Designing an antibody against a DUF370 domain-containing protein

The target is a DUF370 domain-containing protein from Bacillaceae: MYLHIGEDILVKTDEVIAILDKQILQSSFIMREFLDRKKEMTVNLAKGSIKSIVVTNKHIYYSPLASVTLKKRSQQKTILINGS

The starting antibody Fv, numbered sequentially along each chain, is: VH: QVQLVQSGAEVKKPGASVKVSCKASGYNLGHHELSWVRQAPGQGIEWMGWIQPFFDVTNYAQKVQGRVTMTTDRSTSTAYMDLRSLRSDDTAVYYCARLTTHGSFFKDDYDWMAVWGQGTTVTVSS VL: DVVMTQSPLSLPVTLGQPASISCRSSQSLLLSSGNNYLNWFQQRPGQSPRRLIYKASNRDSGVPDRFSGSGSGTDFTLKISRVEAEDVGFYYCMQDLQPPYTFGGGTKVEIK

The two are predicted to dock like this:
Amino acid sequence: MYLHIGEDILVKTDEVIAILDKQILQSSFIMREFLDRKKEMTVNLAKGSIKSIVVTNKHIYYSPLASVTLKKRSQQKTILINGS
Amino acid sequence: QVQLVQSGAEVKKPGASVKVSCKASGYNLGHHELSWVRQAPGQGIEWMGWIQPFFDVTNYAQKVQGRVTMTTDRSTSTAYMDLRSLRSDDTAVYYCARLTTHGSFFKDDYDWMAVWGQGTTVTVSS
Amino acid sequence: DVVMTQSPLSLPVTLGQPASISCRSSQSLLLSSGNNYLNWFQQRPGQSPRRLIYKASNRDSGVPDRFSGSGSGTDFTLKISRVEAEDVGFYYCMQDLQPPYTFGGGTKVEIK
């Protein structure tokens, strides 16, 4: 089961630890420190503004897709390829 | 070389606004938290806020909340601090700065460097 | 807000002698990661500040090794092992644990 998180990138849903809204950076210093410590593992998928952060075992993805959208997709356990 | 170069001195009347620019070179402006601070004559340093440009997230100090807007233009690698409804106690040297090591959520060359602009004197007098 | 208290406010020193500046925070700056979110800045006369120390004890790149930081939790110290003429100016501690980031009131170091 795979989740599409932007730029044609798919992650296994069972490897996803967390899906975070960008506003977490304003309100949680613990999460900001975590992301700073793990920045070697980051992959930026956004050309413009980042809307969500997808934490997995191996990578932290900065996604242009809203956290609500990704959470809904992960609950439906449906893989979308090329937008269909 | 990582550099922050600010716009020149401003003289304003009470009630006016000022917009200070901060041009970044040597790094991607979008990748690092950028703070604005000020230093009134003969006084210590006061933090005004930060912007995290790639996330488009800001945090403003309570004392200037509602009067300040911090923005970036990544195409020109320039940050802006707009302070409105100026008062005489807003007279200070204003700095843009990368203050912290944890403000960079991207692995970049020199992402650990602290750097300060040269400062912009804003004088508010009637 | 985290209140930062520096002492002394004025520190006249003799060239070649050690100097010590204290900084105290109103709450712990130590996270469970083991990091203390305390920084030291130097502001020479007529210049912008520059960072000397980050995370309480880490010397920044290009900072002479006569500068050292120590402390944890709420009590922190900046030491200059042998003061040089170029060390004249103001020194500020700053916490970056949480916004608003706050600075100590500053310590003026001058040659007596």

Every structure and binding outcome here is computed rather than measured.

We begin with heavy F105→Q and light Y37→D. In CDR-H3, F105 lies against the target's L25, R32, L35 and D36, while Y37, in CDR-L1, covers target F29 and hydrogen-bonds to E33. Predicted affinity falls sharply, and no reliable complex emerges. Losing either ring could be responsible, so we keep the starting design as the parent.

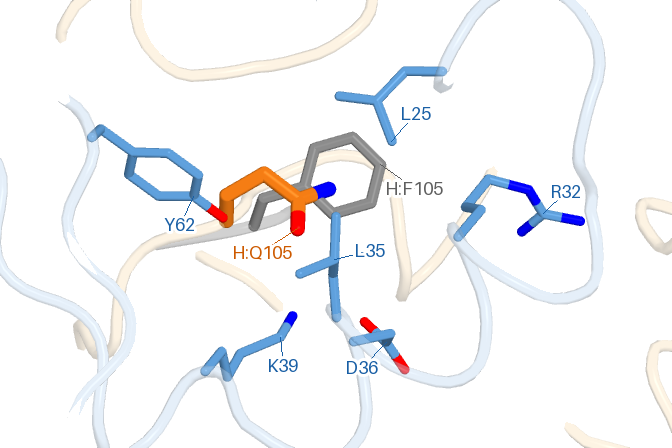
Heavy F105→Q near target L25, R32, L35 and D36, with the old side chain gray, the new one orange and the target blue. Only one of the repeated predictions is pictured each time, with dashes for its possible hydrogen bonds; the text counts only contacts that most of the models share.

Next come heavy F106→S and K107→P, with light L31→F and S33→N. On the target, F106 touches N44, I50 and Y62, K107 pairs with E40, L31 meets F29 and E33, and S33 hydrogen-bonds to E33. Predicted affinity holds about level, and the parent stays. The serine gives up the ring's contacts, but the proline settles against target K39 and E40, and light F31 adds target I30. Gains may offset losses.

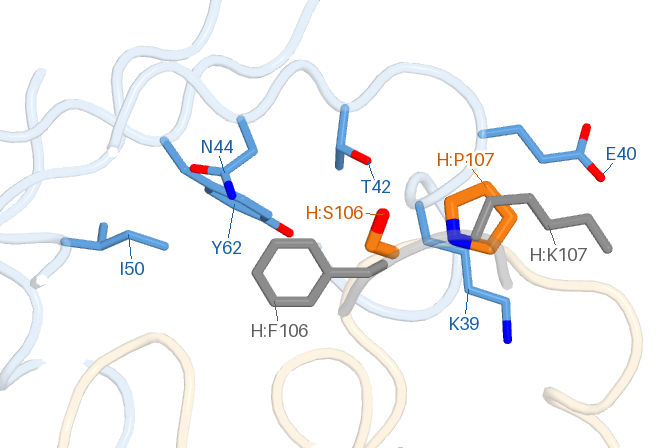
Heavy F106→S and K107→P near target K39, E40, N44 and Y62.

Light P99→D replaces a CDR-L3 proline that only grazes target R32. Predicted affinity rises, giving us a new parent. The aspartate forms a salt bridge with that arginine, the likeliest source of the gain, although nearby contacts also shift.

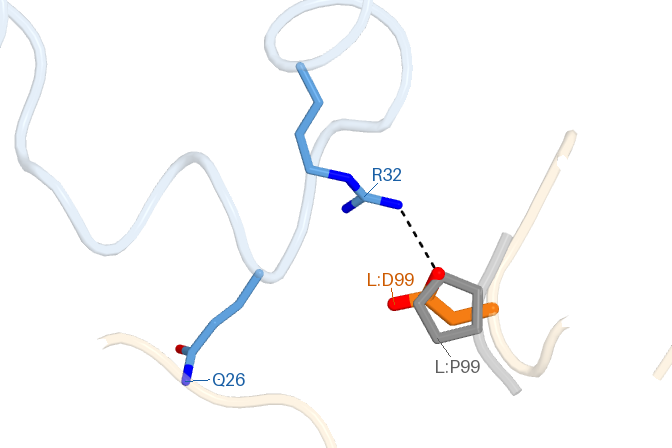
Light P99→D beside target Q26 and R32.

Heavy W50→D changes a CDR-H2 tryptophan resting against target L25, Q26 and R32. Here predicted affinity drops steeply, and the binder cannot be placed with confidence. An acid near R32 is evidently not enough, and this position probably needs the ring's broad surface.

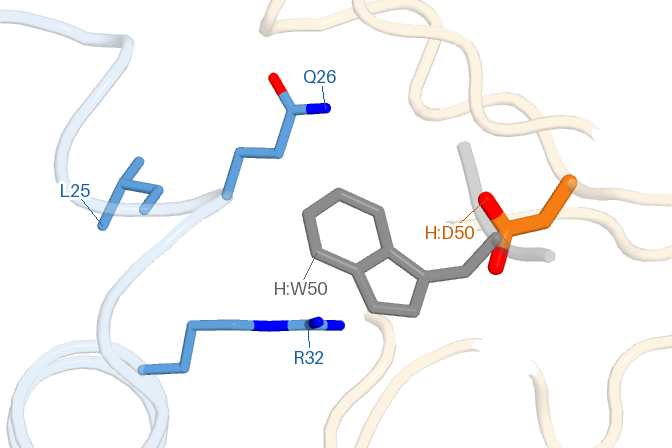
Heavy W50→D with target L25, Q26 and R32.

Now take light D99→V and Y101→L. The aspartate holds the bridge to target R32, which the tyrosine just brushes. The result is a large fall in predicted affinity. The valine meets target S27, the leucine meets F29, and heavy W50 shifts from R32 to F29. Losing these contacts with the arginine plausibly explains the fall, though we cannot separate the mutations.

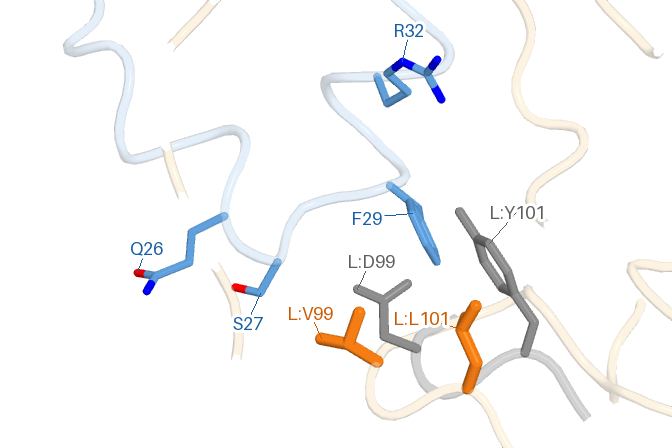
Light D99→V and Y101→L among target Q26, S27, F29 and R32.

The following design combines heavy V57→T, G103→P and S104→G with light D99→F. V57 touches target K22 and Q26, G103 skims D36, S104 makes a backbone hydrogen bond to D36, and D99 pairs with R32. Predicted affinity falls a long way, with no dependable structure. The salt bridge is no longer possible, and moving glycine and introducing proline may reshape CDR-H3.

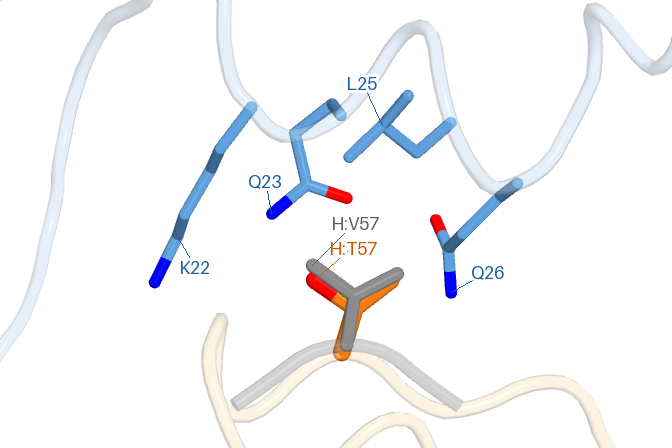
Heavy V57→T near target K22, Q23, L25 and Q26.

Consider heavy F54→M and K107→P. F54 lies against target I50 and shares a backbone hydrogen bond with it, while K107 touches E40. This pair raises predicted affinity and becomes the parent. Methionine preserves both interactions, proline contacts target K39 and E40, and heavy G103 gains a backbone hydrogen bond to target D36. The proline may steady the loop, but it also appeared in a neutral design, and neither mutation is tested alone.

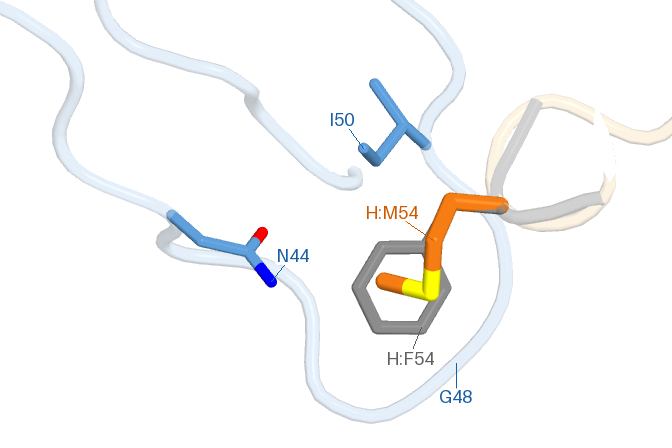
Heavy F54→M beside target N44, G48 and I50.

Then we have heavy H102→D, S104→H and F106→I, with light L97→Y. On the target, H102 touches F29 and D36, S104 hydrogen-bonds to D36 and K39, F106 meets N44 and Y62, and L97 leans on F29. Predicted affinity is far lower, and the binding arrangement is uncertain. An aspartate beside target D36 could be repelled, and the larger side chains could crowd the interface.

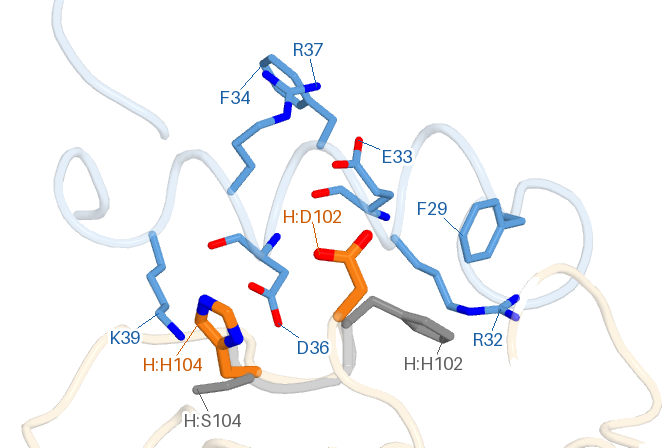
Heavy H102→D and S104→H, laid onto the parent's pose, near target F29, D36 and K39.

Heavy F55→M, T58→V and P107→Y arrive with light L97→I. F55 nestles among target K22, L25, I50, I53 and Y62, T58 makes a backbone hydrogen bond to Q26, P107 touches K39 and E40, and L97 touches F29. Down goes predicted affinity, by a wide margin. The valine and isoleucine keep their contacts, but the methionine loses target I53 and the tyrosine loses K39. Backbone bonds from CDR-H3 to target D36 and Y62 also disappear, suggesting looser packing and a disturbed loop.

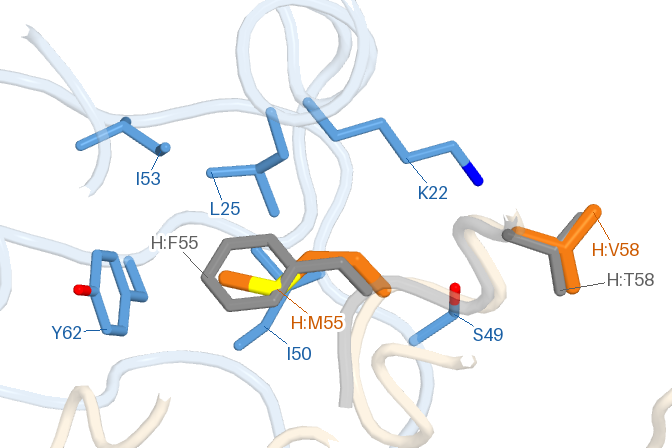
Heavy F55→M and T58→V near target K22, L25, I50, I53 and Y62.

In CDR-L3, light D96→P and Y101→F alter residues that lightly touch target F29 and R32, respectively. Predicted affinity falls heavily, and no trustworthy complex is found. Such faint contacts do not explain this; perhaps the proline distorts the loop.

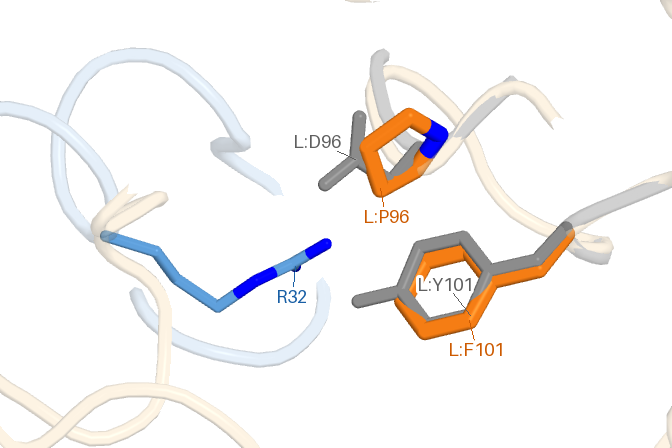
Light D96→P and Y101→F, laid onto the parent's pose, near target R32.

We turn to heavy Q52→L, T101→N, F106→Y and W112→D. Q52 touches target L25, T101 grazes D36, F106 meets N44 and Y62, and W112 has no consistent partner. Predicted affinity climbs, and all four mutations carry forward. Leucine offers target L25 a nonpolar neighbor, the asparagine still grazes D36, and tyrosine lies along the target strand at T42, V43 and N44. Better packing may outweigh the new aspartate's proximity to target D36, though no single mutation can take the credit.

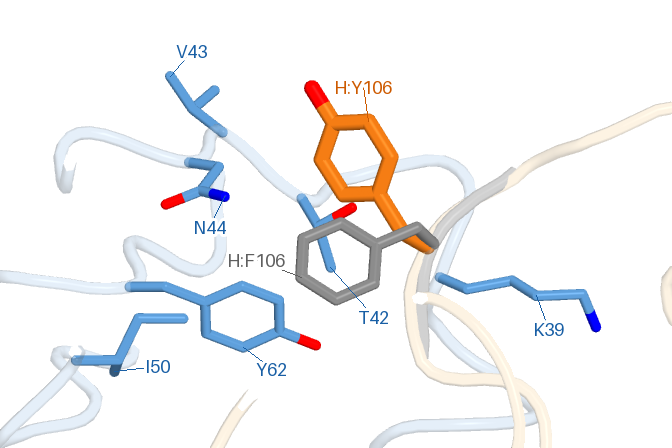
Heavy F106→Y near target T42, V43, N44 and Y62.

Heavy Y106→D changes only that tyrosine along target T42 to N44. We see a steep fall in predicted affinity. The aspartate leaves the strand and just reaches target K39, while heavy P107 loses its contacts. Since serine was tolerated here in an earlier combination, the negative charge may matter as well as the missing ring.

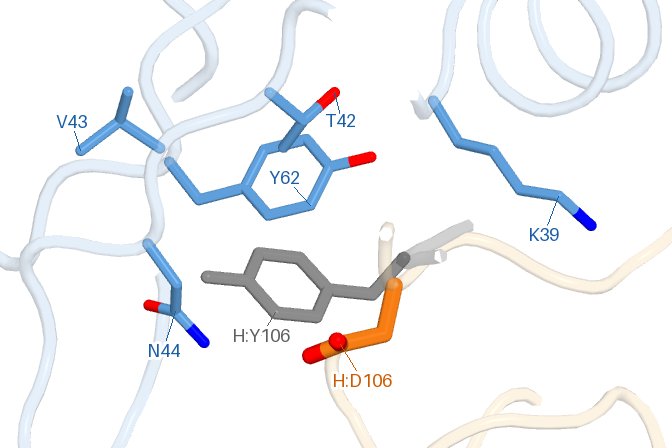
Heavy Y106→D with target K39, T42, V43 and N44.

Light S33→N replaces a serine that has no stable target contact in this parent. Predicted affinity is essentially unchanged, so the parent stands. The asparagine brushes target E33, and light Y37 loses its hydrogen bond to that residue, apparently at little cost.

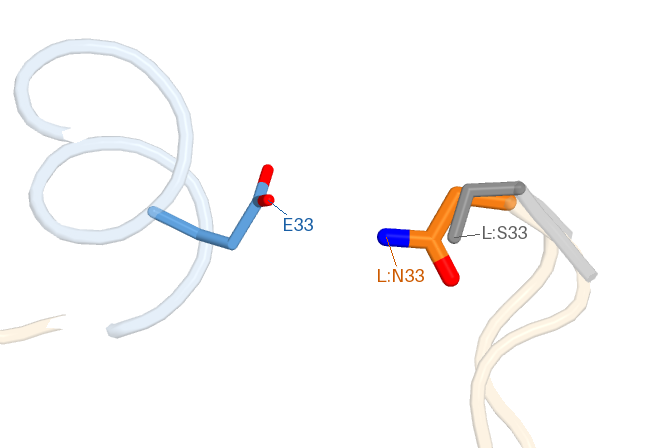
Light S33→N beside target E33.

Another design brings together heavy T58→I, S104→T, F105→K and D111→W. On the target, T58 and S104 make backbone hydrogen bonds to Q26 and D36, F105 lies against R32 and L35, and D111 bridges to K39. Predicted affinity sinks far below the parent's. The isoleucine keeps its bond, but the threonine moves to target R37, and neither lysine nor tryptophan finds a steady partner. CDR-H3 seems to lose its seat, perhaps through both the missing salt bridge and a positive charge introduced near target R32.

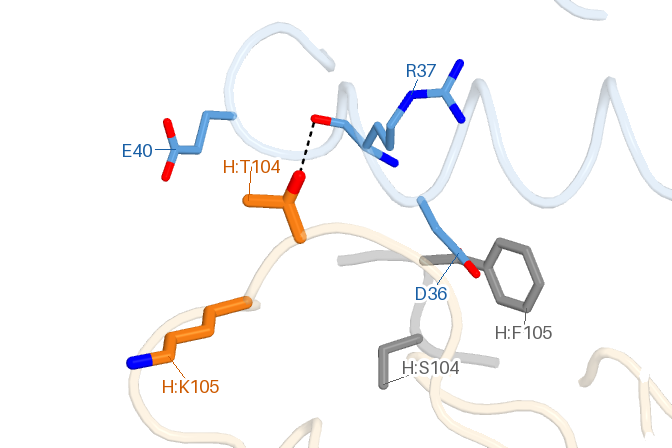
Heavy S104→T and F105→K near target D36, R37 and E40, with the parent laid onto the new pose.

Light Y37→N changes the tyrosine that covers target F29 and hydrogen-bonds to E33. Predicted affinity falls greatly, leaving no credible complex. Because other designs lose that hydrogen bond without apparent harm, the ring's packing is probably what counts.

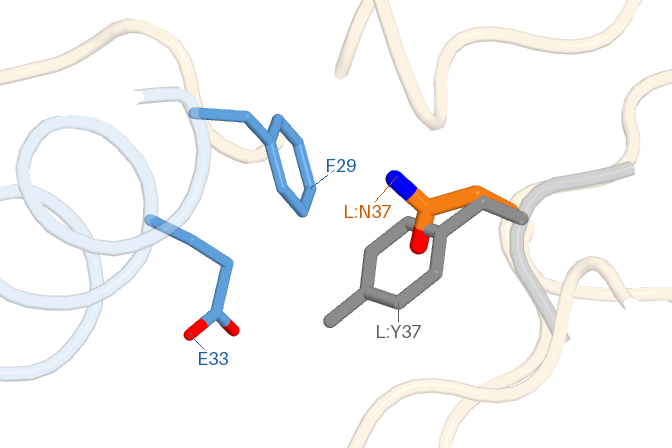
Light Y37→N, laid onto the parent's pose, with target F29 and E33.

The best design overall carries light P99→D and heavy Q52→L, F54→M, T101→N, F106→Y, K107→P and W112→D. It has a confidently modelled interface and far higher predicted affinity than the start.

Its sequence is: VH: QVQLVQSGAEVKKPGASVKVSCKASGYNLGHHELSWVRQAPGQGIEWMGWILPMFDVTNYAQKVQGRVTMTTDRSTSTAYMDLRSLRSDDTAVYYCARLTNHGSFYPDDYDDMAVWGQGTTVTVSS VL: DVVMTQSPLSLPVTLGQPASISCRSSQSLLLSSGNNYLNWFQQRPGQSPRRLIYKASNRDSGVPDRFSGSGSGTDFTLKISRVEAEDVGFYYCMQDLQDPYTFGGGTKVEIK

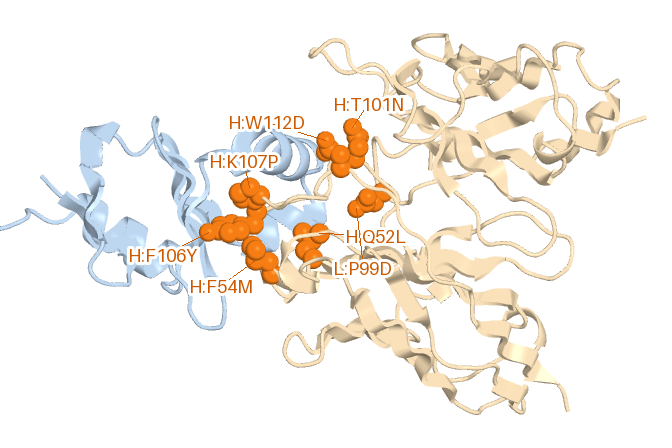
The final complex, with the target pale blue, the binder pale orange and side chains that differ from the start as orange spheres.

So what does this target want? The predictions favor aromatic side chains against its helices and adjoining strand. Single mutations support tryptophan at heavy 50 by target Q26 and R32, tyrosine at light 37 over target F29, and tyrosine rather than aspartate at heavy 106 along target T42 to N44. They also favor aspartate at light 99, paired with target R32.

With less certainty, since these changes come in groups, the predictions favor keeping heavy F55 in the patch around target I50 and I53, heavy F105 by target R32 and L35, and heavy D111 opposite target K39. Leucine, methionine and proline fit at heavy 52, 54 and 107, while light 33 accepts serine or asparagine. They argue against trading the central rings for polar or charged side chains, even an acid near the target's arginine, and suggest caution with mutations that could reshape either CDR3 loop.